# Following a minibinder against TsaE, variant by variant

The target is the tRNA threonylcarbamoyladenosine biosynthesis protein TsaE from Alphaproteobacteria: MIGEIVLADENETRKFARRLSPFLGEGDVLALDGDLGAGKTAFSRALINAFPATEGAEQTEEVPSPTFTLVQIYDRAEKQVWHFDLYRLEDPEEAYELGIEEAFSEGISLIEWPDRLGFLMPRGHLKVKLSYGEGETARVLKLVGGPKWRERLSPLFS

The starting design is a 66-residue minibinder: RVRDIYRVRFKGNRPRFVGSGDPAAAIRRLLEAVEREPDPEAAEEGMRLLRMLARSEKDESFLFRR

Co-folded model of the target and the binder:
């Protein structure tokens, strides 16, 4: 485990996303794990908006849930953020039609319901575990990853 | 079906379809899926996306075809 943080509300989620985003770049894959309602989409929205907007574009993306499209792509200046919701994915091979090869090569991928990819999930991914905290609005966020991730993200927990 | 779902790309809340499919057919399929959705919060999220897509296509009448 790389680290754990309690996020009291969505504002704390946005603040953490802003701290995390500078460490992310092309080829990174974040597996967002958690129960329904645990905050996966709220975290994804916060993280997409933590990257600077393209000059001349509206600063804040609304980020509608990709529940029905399964994938939505955000241009944030020179970065591409690929937001997947794979809950309705029936067969892992269908992920190729969503563009996972391009996403894993060129983009930053935020994947809700990552177990639906099975063996297609990259081994070097960062796992983001979200669960309910104490009370109505709190969430617990845990980061799990290999040695490269642990080294890269150690400043977040020091 | 996944093969009927087109990738949507956003810049500044301006969506566009990316890929080789027919956007109008994709919008109709999304509308049908949203109309069948029993969870009202999920359905509202889907309608929000459809309104954004319809505005980009400059033809909101797609939302009322059945």
């Amino acid at each position: 485990m790389i680290g754990e943080i309690v996020l009291a509300d969505e504002n704390e989620t946005r603040k953490f996303a802003r701290r995390l985003s500078p460490f992310l770049g092309e080829g990174d894959v974040l597996a967002l794990d958690g129960d329904l309602g645990a905050g996966k989409t709220a975290f994804s929205r916060a993280l997409i908006n933590a990257f600077p907007a393209t000059e001349g574009a509206e600063q804040t993306e609304e980020v509608p849930s990709p529940t029905f499209t399964l994938v939505q792509i955000y241009d944030r200046a020179e970065k591409q953020v690929w937001h997947f919701d794979l809950y309705r994915l029936e067969d892992p091979e269908e992920a190729y039609e969503l563009g996972i090869e391009e996403a894993f090569s060129e983009g930053i991928s935020l994947i809700e319901w990552p177990d639906r990819l099975g063996f297609l999930m990259p081994r070097g991914h960062l796992k983001v575990k979200l669960s309910y905290g104490e009370g109505e609005t709190a969430r617990v966020l845990k980061l799990v990853g290999g040695p490269k991730w642990r080294e890269r993200l150690s400043p977040l927990f020091s | 079906r996944v093969r009927d779902i087109y990738r949507v790309r956003f810049k500044g809340n301006r969506p566009r379809f990316v890929g080789s499919g027919d956007p109008a057919a994709a919008i109709r399929r999304l509308l049908e899926a949203v109309e069948r959705e029993p969870d009202p919060e999920a359905a509202e999220e889907g309608m929000r996306l459809l309104r954004m897509l319809a505005r980009s296509e400059k033809d909101e009448s797609f939302l009322f075809r059945r």

The binder's first strand pairs with a target strand at Ile73 and Asp75. Its helices cover a target loop bearing Pro64, Phe68 and Thr69, while its loops reach acidic target residues such as Glu61, Glu90 and Glu102. Every structure and effect on binding described here comes from computation, not experiment.

## F10L and L30F

Incorporating F10L and L30F is predicted to boost affinity. On the binder's first strand, Leu10 keeps the backbone pairing and still touches the target's Gln72 and Tyr74. It gives up target Pro64, which binder Arg48 picks up. In the first helix, Phe30 meets target Phe68 and Thr69 as leucine did, perhaps with a better fit from its broad ring. Neither replacement can take sole credit, and both enter the running best.

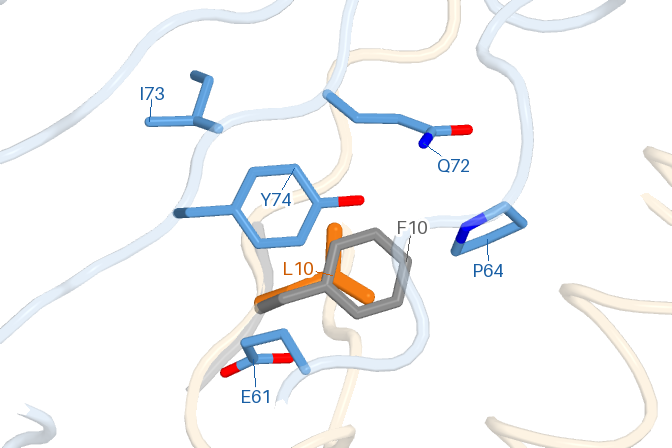
F10L near target Pro64, Gln72 and Tyr74, with the old side chain gray, the new one orange and target residues blue. Only one of the repeated predictions is pictured each time, with dashes for its possible hydrogen bonds; the discussion ignores those that don't recur across predictions.

## L10M and G46M

One would expect the L10M and G46M variant to bind much more weakly than the running best. It has no reliable modelled pose. Gly46, in the binder's second helix, only grazes target Phe68, so there may be little room for methionine, though the more flexible Met10 could also contribute.

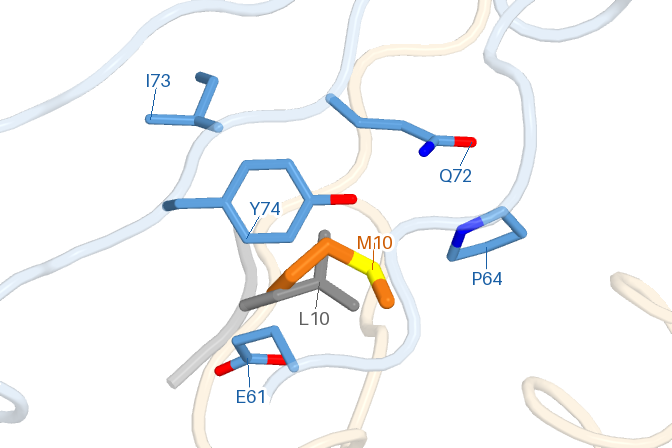
L10M beside target Pro64, Gln72 and Tyr74.

## L10F and K11S

Combining L10F and K11S yields a binder predicted to grip about as firmly as the running best. Phe10 regains target Pro64, while the short Ser11 loses lysine's contact with target Thr54 and hardly reaches Asp75. Gains and losses may cancel, and neither replacement is kept.

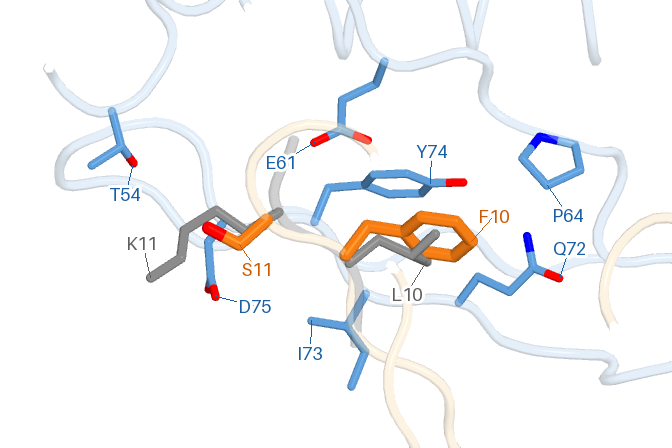
L10F and K11S with target Thr54, Pro64, Tyr74 and Asp75.

## Y6F and G12I

Let's talk about Y6F and G12I. Together they are predicted to hurt binding badly, leaving no dependable pose. Binder Tyr6 only brushes target Thr69 and Val71, whereas Gly12 hydrogen-bonds through its backbone to target Glu61. A branched isoleucine could distort that loop, making it the likelier cause.

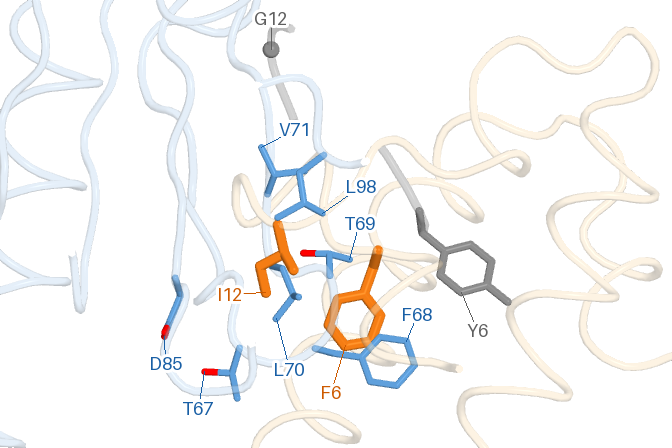
G12I and Y6F laid onto the earlier pose, with target Thr69, Leu70 and Val71.

## N13D and A42L

Carrying N13D and A42L, the binder is expected to interact far more weakly than the running best, and its placement is uncertain. Binder Asn13 hydrogen-bonds to the target loop holding Glu58, Glu61 and Glu62, where aspartate would face like charges. Leucine might also crowd target Phe68, which binder Ala42 already touches.

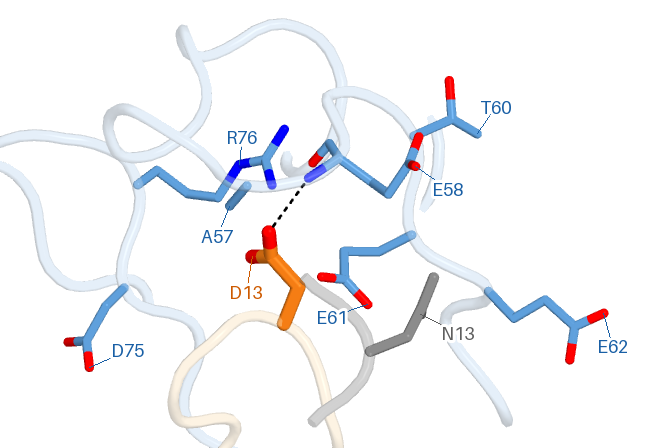
N13D among target Glu58, Thr60, Glu61 and Glu62.

## L10F and M52Q

Incorporating L10F and M52Q is predicted to reduce affinity. Phe10 reaches target Pro64, but Gln52 in the second helix scarcely touches that ring, where methionine rested against it. Binder Arg48 also leaves Pro64, and binder Arg55 loses its salt bridge to target Glu62. Since L10F was tolerated alongside K11S, the polar glutamine seems the likelier cause.

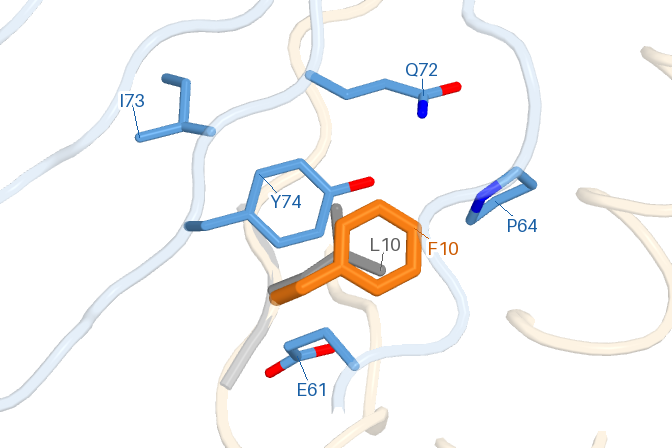
L10F next to target Pro64, Gln72 and Tyr74.

## D39E, R48L and R55V

One would expect the D39E, R48L and R55V variant to bind far less tightly than the running best. The model cannot place it with confidence. In the running best, Asp39 pairs with target Arg88, Arg48 lies against target Pro64, and Arg55 pairs with target Glu62. Removing two positive charges near an acidic loop is plausibly costly, as is altering the reach of the carboxylate.

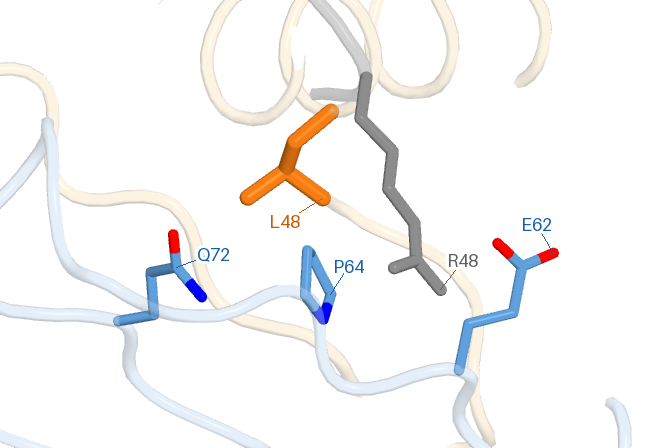
R48L laid onto the earlier pose, near target Glu62, Pro64 and Gln72.

## R3Y, V8S and L10Y

The set R3Y, V8S and L10Y yields a binder predicted to grip much less firmly, with no trustworthy pose. Tyrosine cannot reproduce the salt bridges from binder Arg3 to target Glu90 and Glu94. Serine also favors a strand less than valine, which may loosen the pairing with target Ile73, and Tyr10 adds a hydroxyl to a packing position.

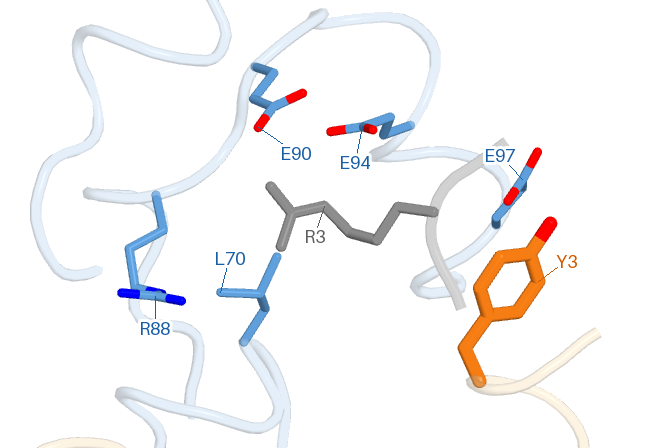
R3Y laid onto the earlier pose, with target Leu70, Arg88, Glu90 and Glu94.

## V2L and R9K

Let's talk about V2L and R9K. They leave predicted binding about the same and are not kept. Near the binder's N-terminus, Leu2 reaches target Glu94, where valine had no lasting contact. Lys9 stays against target Ile73 but loses arginine's salt bridge to Asp75, so that bridge is either dispensable or compensated.

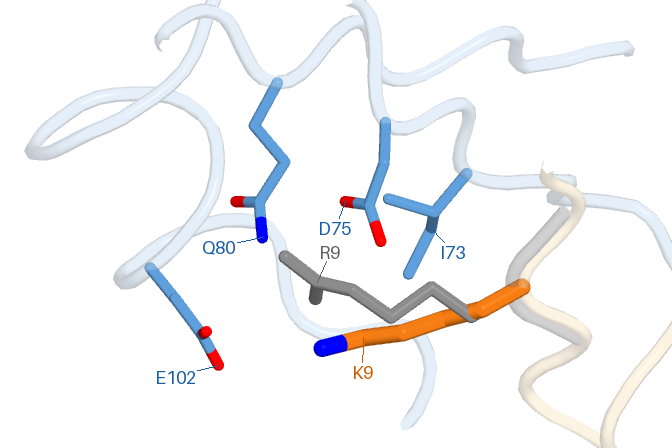
R9K beside target Ile73 and Asp75.

## L10F and N13G

Carrying L10F and N13G, the binder forms a predicted interaction that roughly matches the running best's. Phe10 recovers target Pro64, while Gly13 retains only the backbone hydrogen bond to target Glu61. Asparagine's side-chain bonds thus look less important than they first appear, possibly because water competes for them. The running best stands.

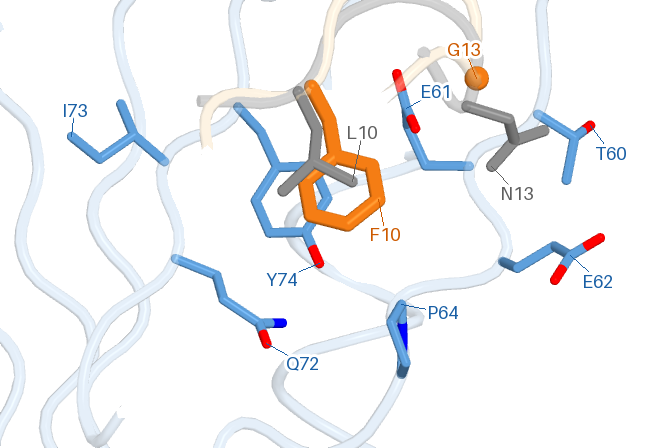
L10F and N13G with target Glu61, Glu62, Pro64 and Tyr74.

## Y6R, N13D and R48E

Incorporating Y6R, N13D and R48E is predicted to reduce affinity sharply, and no convincing pose emerges. Asp13 and Glu48 both bring negative charge toward the target's acidic loop, so repulsion is a reasonable inference. Arg6 also puts a charge where tyrosine skimmed the target's nonpolar Val71.

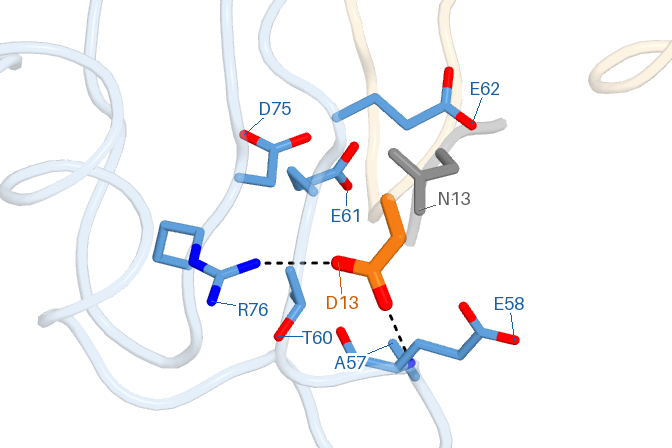
N13D near target Glu58, Glu61 and Glu62.

## L10W, E37M and R48W

One would expect the L10W, E37M and R48W variant to bind much more weakly than the running best. Both tryptophans touch target Pro64, and Trp10 adds a hydrogen bond to target Gln72. However, Met37 keeps only the contact with target Phe68, losing glutamate's salt bridge to Arg88, and binder Glu45 leaves target Ser65. The bulky rings may shift the interface unfavorably despite their added contacts.

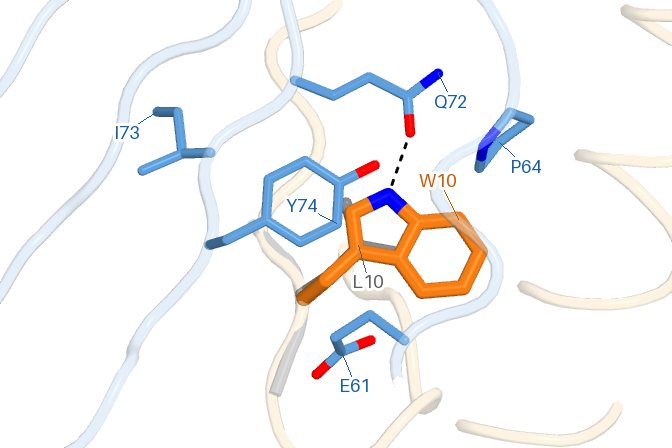
L10W against target Pro64, Gln72 and Tyr74.

## R7Y, R9Q and K11Y

Making R7Y, R9Q and K11Y yields a binder expected to grip far less firmly, in no well-defined pose. The replacements strip positive charge from the binder's first strand and the loop before it. Arg7 had paired with target Glu102 and Arg9 with target Asp75, which Lys11 also touched. This acidic surface probably needs some countercharge.

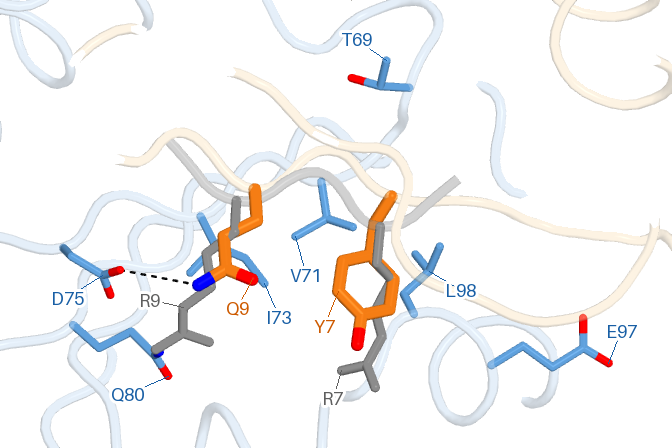
R7Y and R9Q near target Ile73, Asp75 and Leu98.

## R16I and F30M

Let's talk about R16I and F30M. They are predicted to hurt binding severely. Met30 still touches target Phe68 but loses Thr69, suggesting that the aromatic ring fills this spot better. Position 16, on the binder's second strand, has no lasting target contact either way, although an effect through charge or folding remains possible.

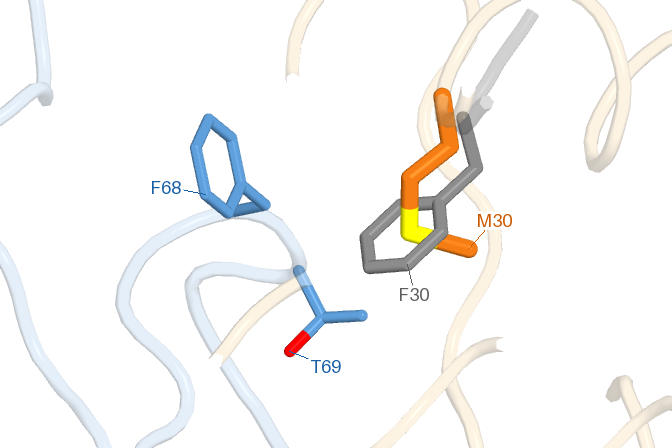
F30M beside target Phe68 and Thr69, with the old binder laid onto the new pose.

## Y6W, N13G and M52R

Carrying Y6W, N13G and M52R, the binder is predicted to interact much more weakly than the running best, and its position is unresolved. Gly13 was tolerated earlier, which points toward the other replacements. Trp6 may be too large beside target Thr69 and Val71, and Arg52 swaps a nonpolar partner of target Pro64 for a charged one.

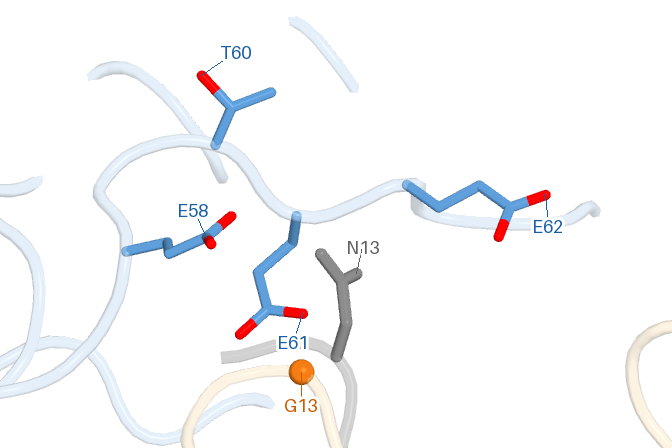
N13G alongside target Glu58, Thr60, Glu61 and Glu62.

## I5L, E37M and M52Q

Incorporating I5L, E37M and M52Q is expected to reduce affinity greatly, with no credible pose. Leu5 reshapes a binder residue that sits against target Glu97 and Leu98. Met37 cannot form the salt bridge to target Arg88, and Gln52 again puts a polar group by target Pro64. These costs may add up.

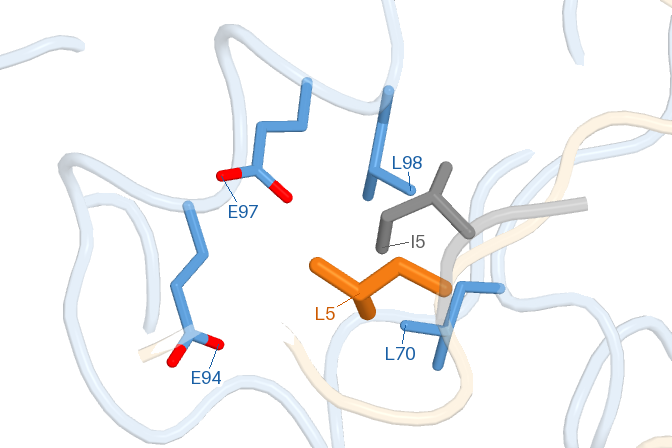
I5L near target Glu94, Glu97 and Leu98.

## G12N and A42T

One would expect the G12N and A42T variant to bind far more weakly than the running best. Asn12 gains contacts with target Ala57 and Glu58, and Thr42 still meets target Phe68. Yet binder Leu10 loses its backbone bond to target Asp75, and binder Arg3 loses its hold on target Leu70 and the Arg88 backbone. A side chain at position 12 may disturb the neighboring strand pairing.

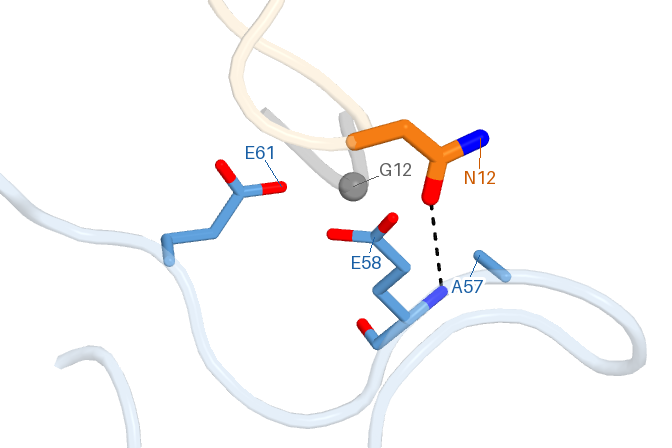
G12N with target Ala57, Glu58 and Glu61.

## V2S, Y6F and L10F

The set V2S, Y6F and L10F yields a binder predicted to grip more firmly than the running best, and all three are kept. Ser2 makes no lasting contact, Phe6 skims target Thr69 and Val71 as tyrosine did, and Phe10 regains target Pro64. Binder Ala42 and Glu45 also reach target Arg88 and Thr67, respectively. Similar shifts accompanied L10F and K11S without benefit, so the contacts do not fully explain this gain.

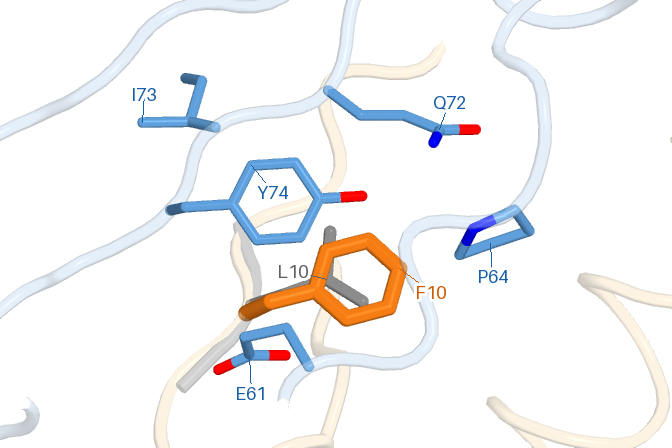
L10F with target Pro64, Gln72 and Tyr74.

## The resulting design

That last variant is the best overall: RSRDIFRVRFKGNRPRFVGSGDPAAAIRRFLEAVEREPDPEAAEEGMRLLRMLARSEKDESFLFRR

It differs from the start by V2S, Y6F and L30F, since position 10 has returned to phenylalanine. Its modelled interface is confident, and its predicted binding is far stronger than the starting design's.

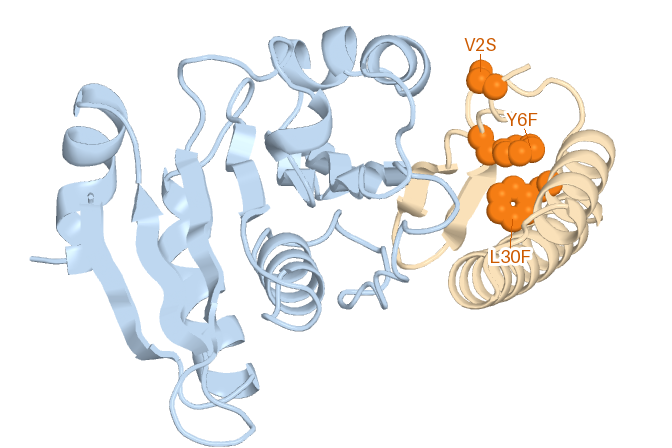
The final complex, with the target pale blue, the binder pale orange and side chains that differ from the start as orange spheres.

## What TsaE wants from a binder

Because replacements always came in groups, each preference is an inference. The predictions favor a strand whose backbone at binder positions 8 and 10 pairs with target Ile73 and Asp75, with phenylalanine or leucine at 10 and glycine at 12. They favor nonpolar cover for the target's loop: Phe30 and Val34 against its Phe68, and Met52 against its Pro64. Positive side chains at binder positions 3, 7 and 9 suit the target's acidic residues, while binder Asp39 complements target Arg88. Binder positions 2, 11 and 13 appear more forgiving, and position 6 accepts phenylalanine or tyrosine.

The predictions argue against negative charge at binder positions 13 and 48, polar side chains at 52, and extra bulk at 12, 42 and 46. They also discourage removing several positive charges at once, or adding contacts at the expense of the strand pairing.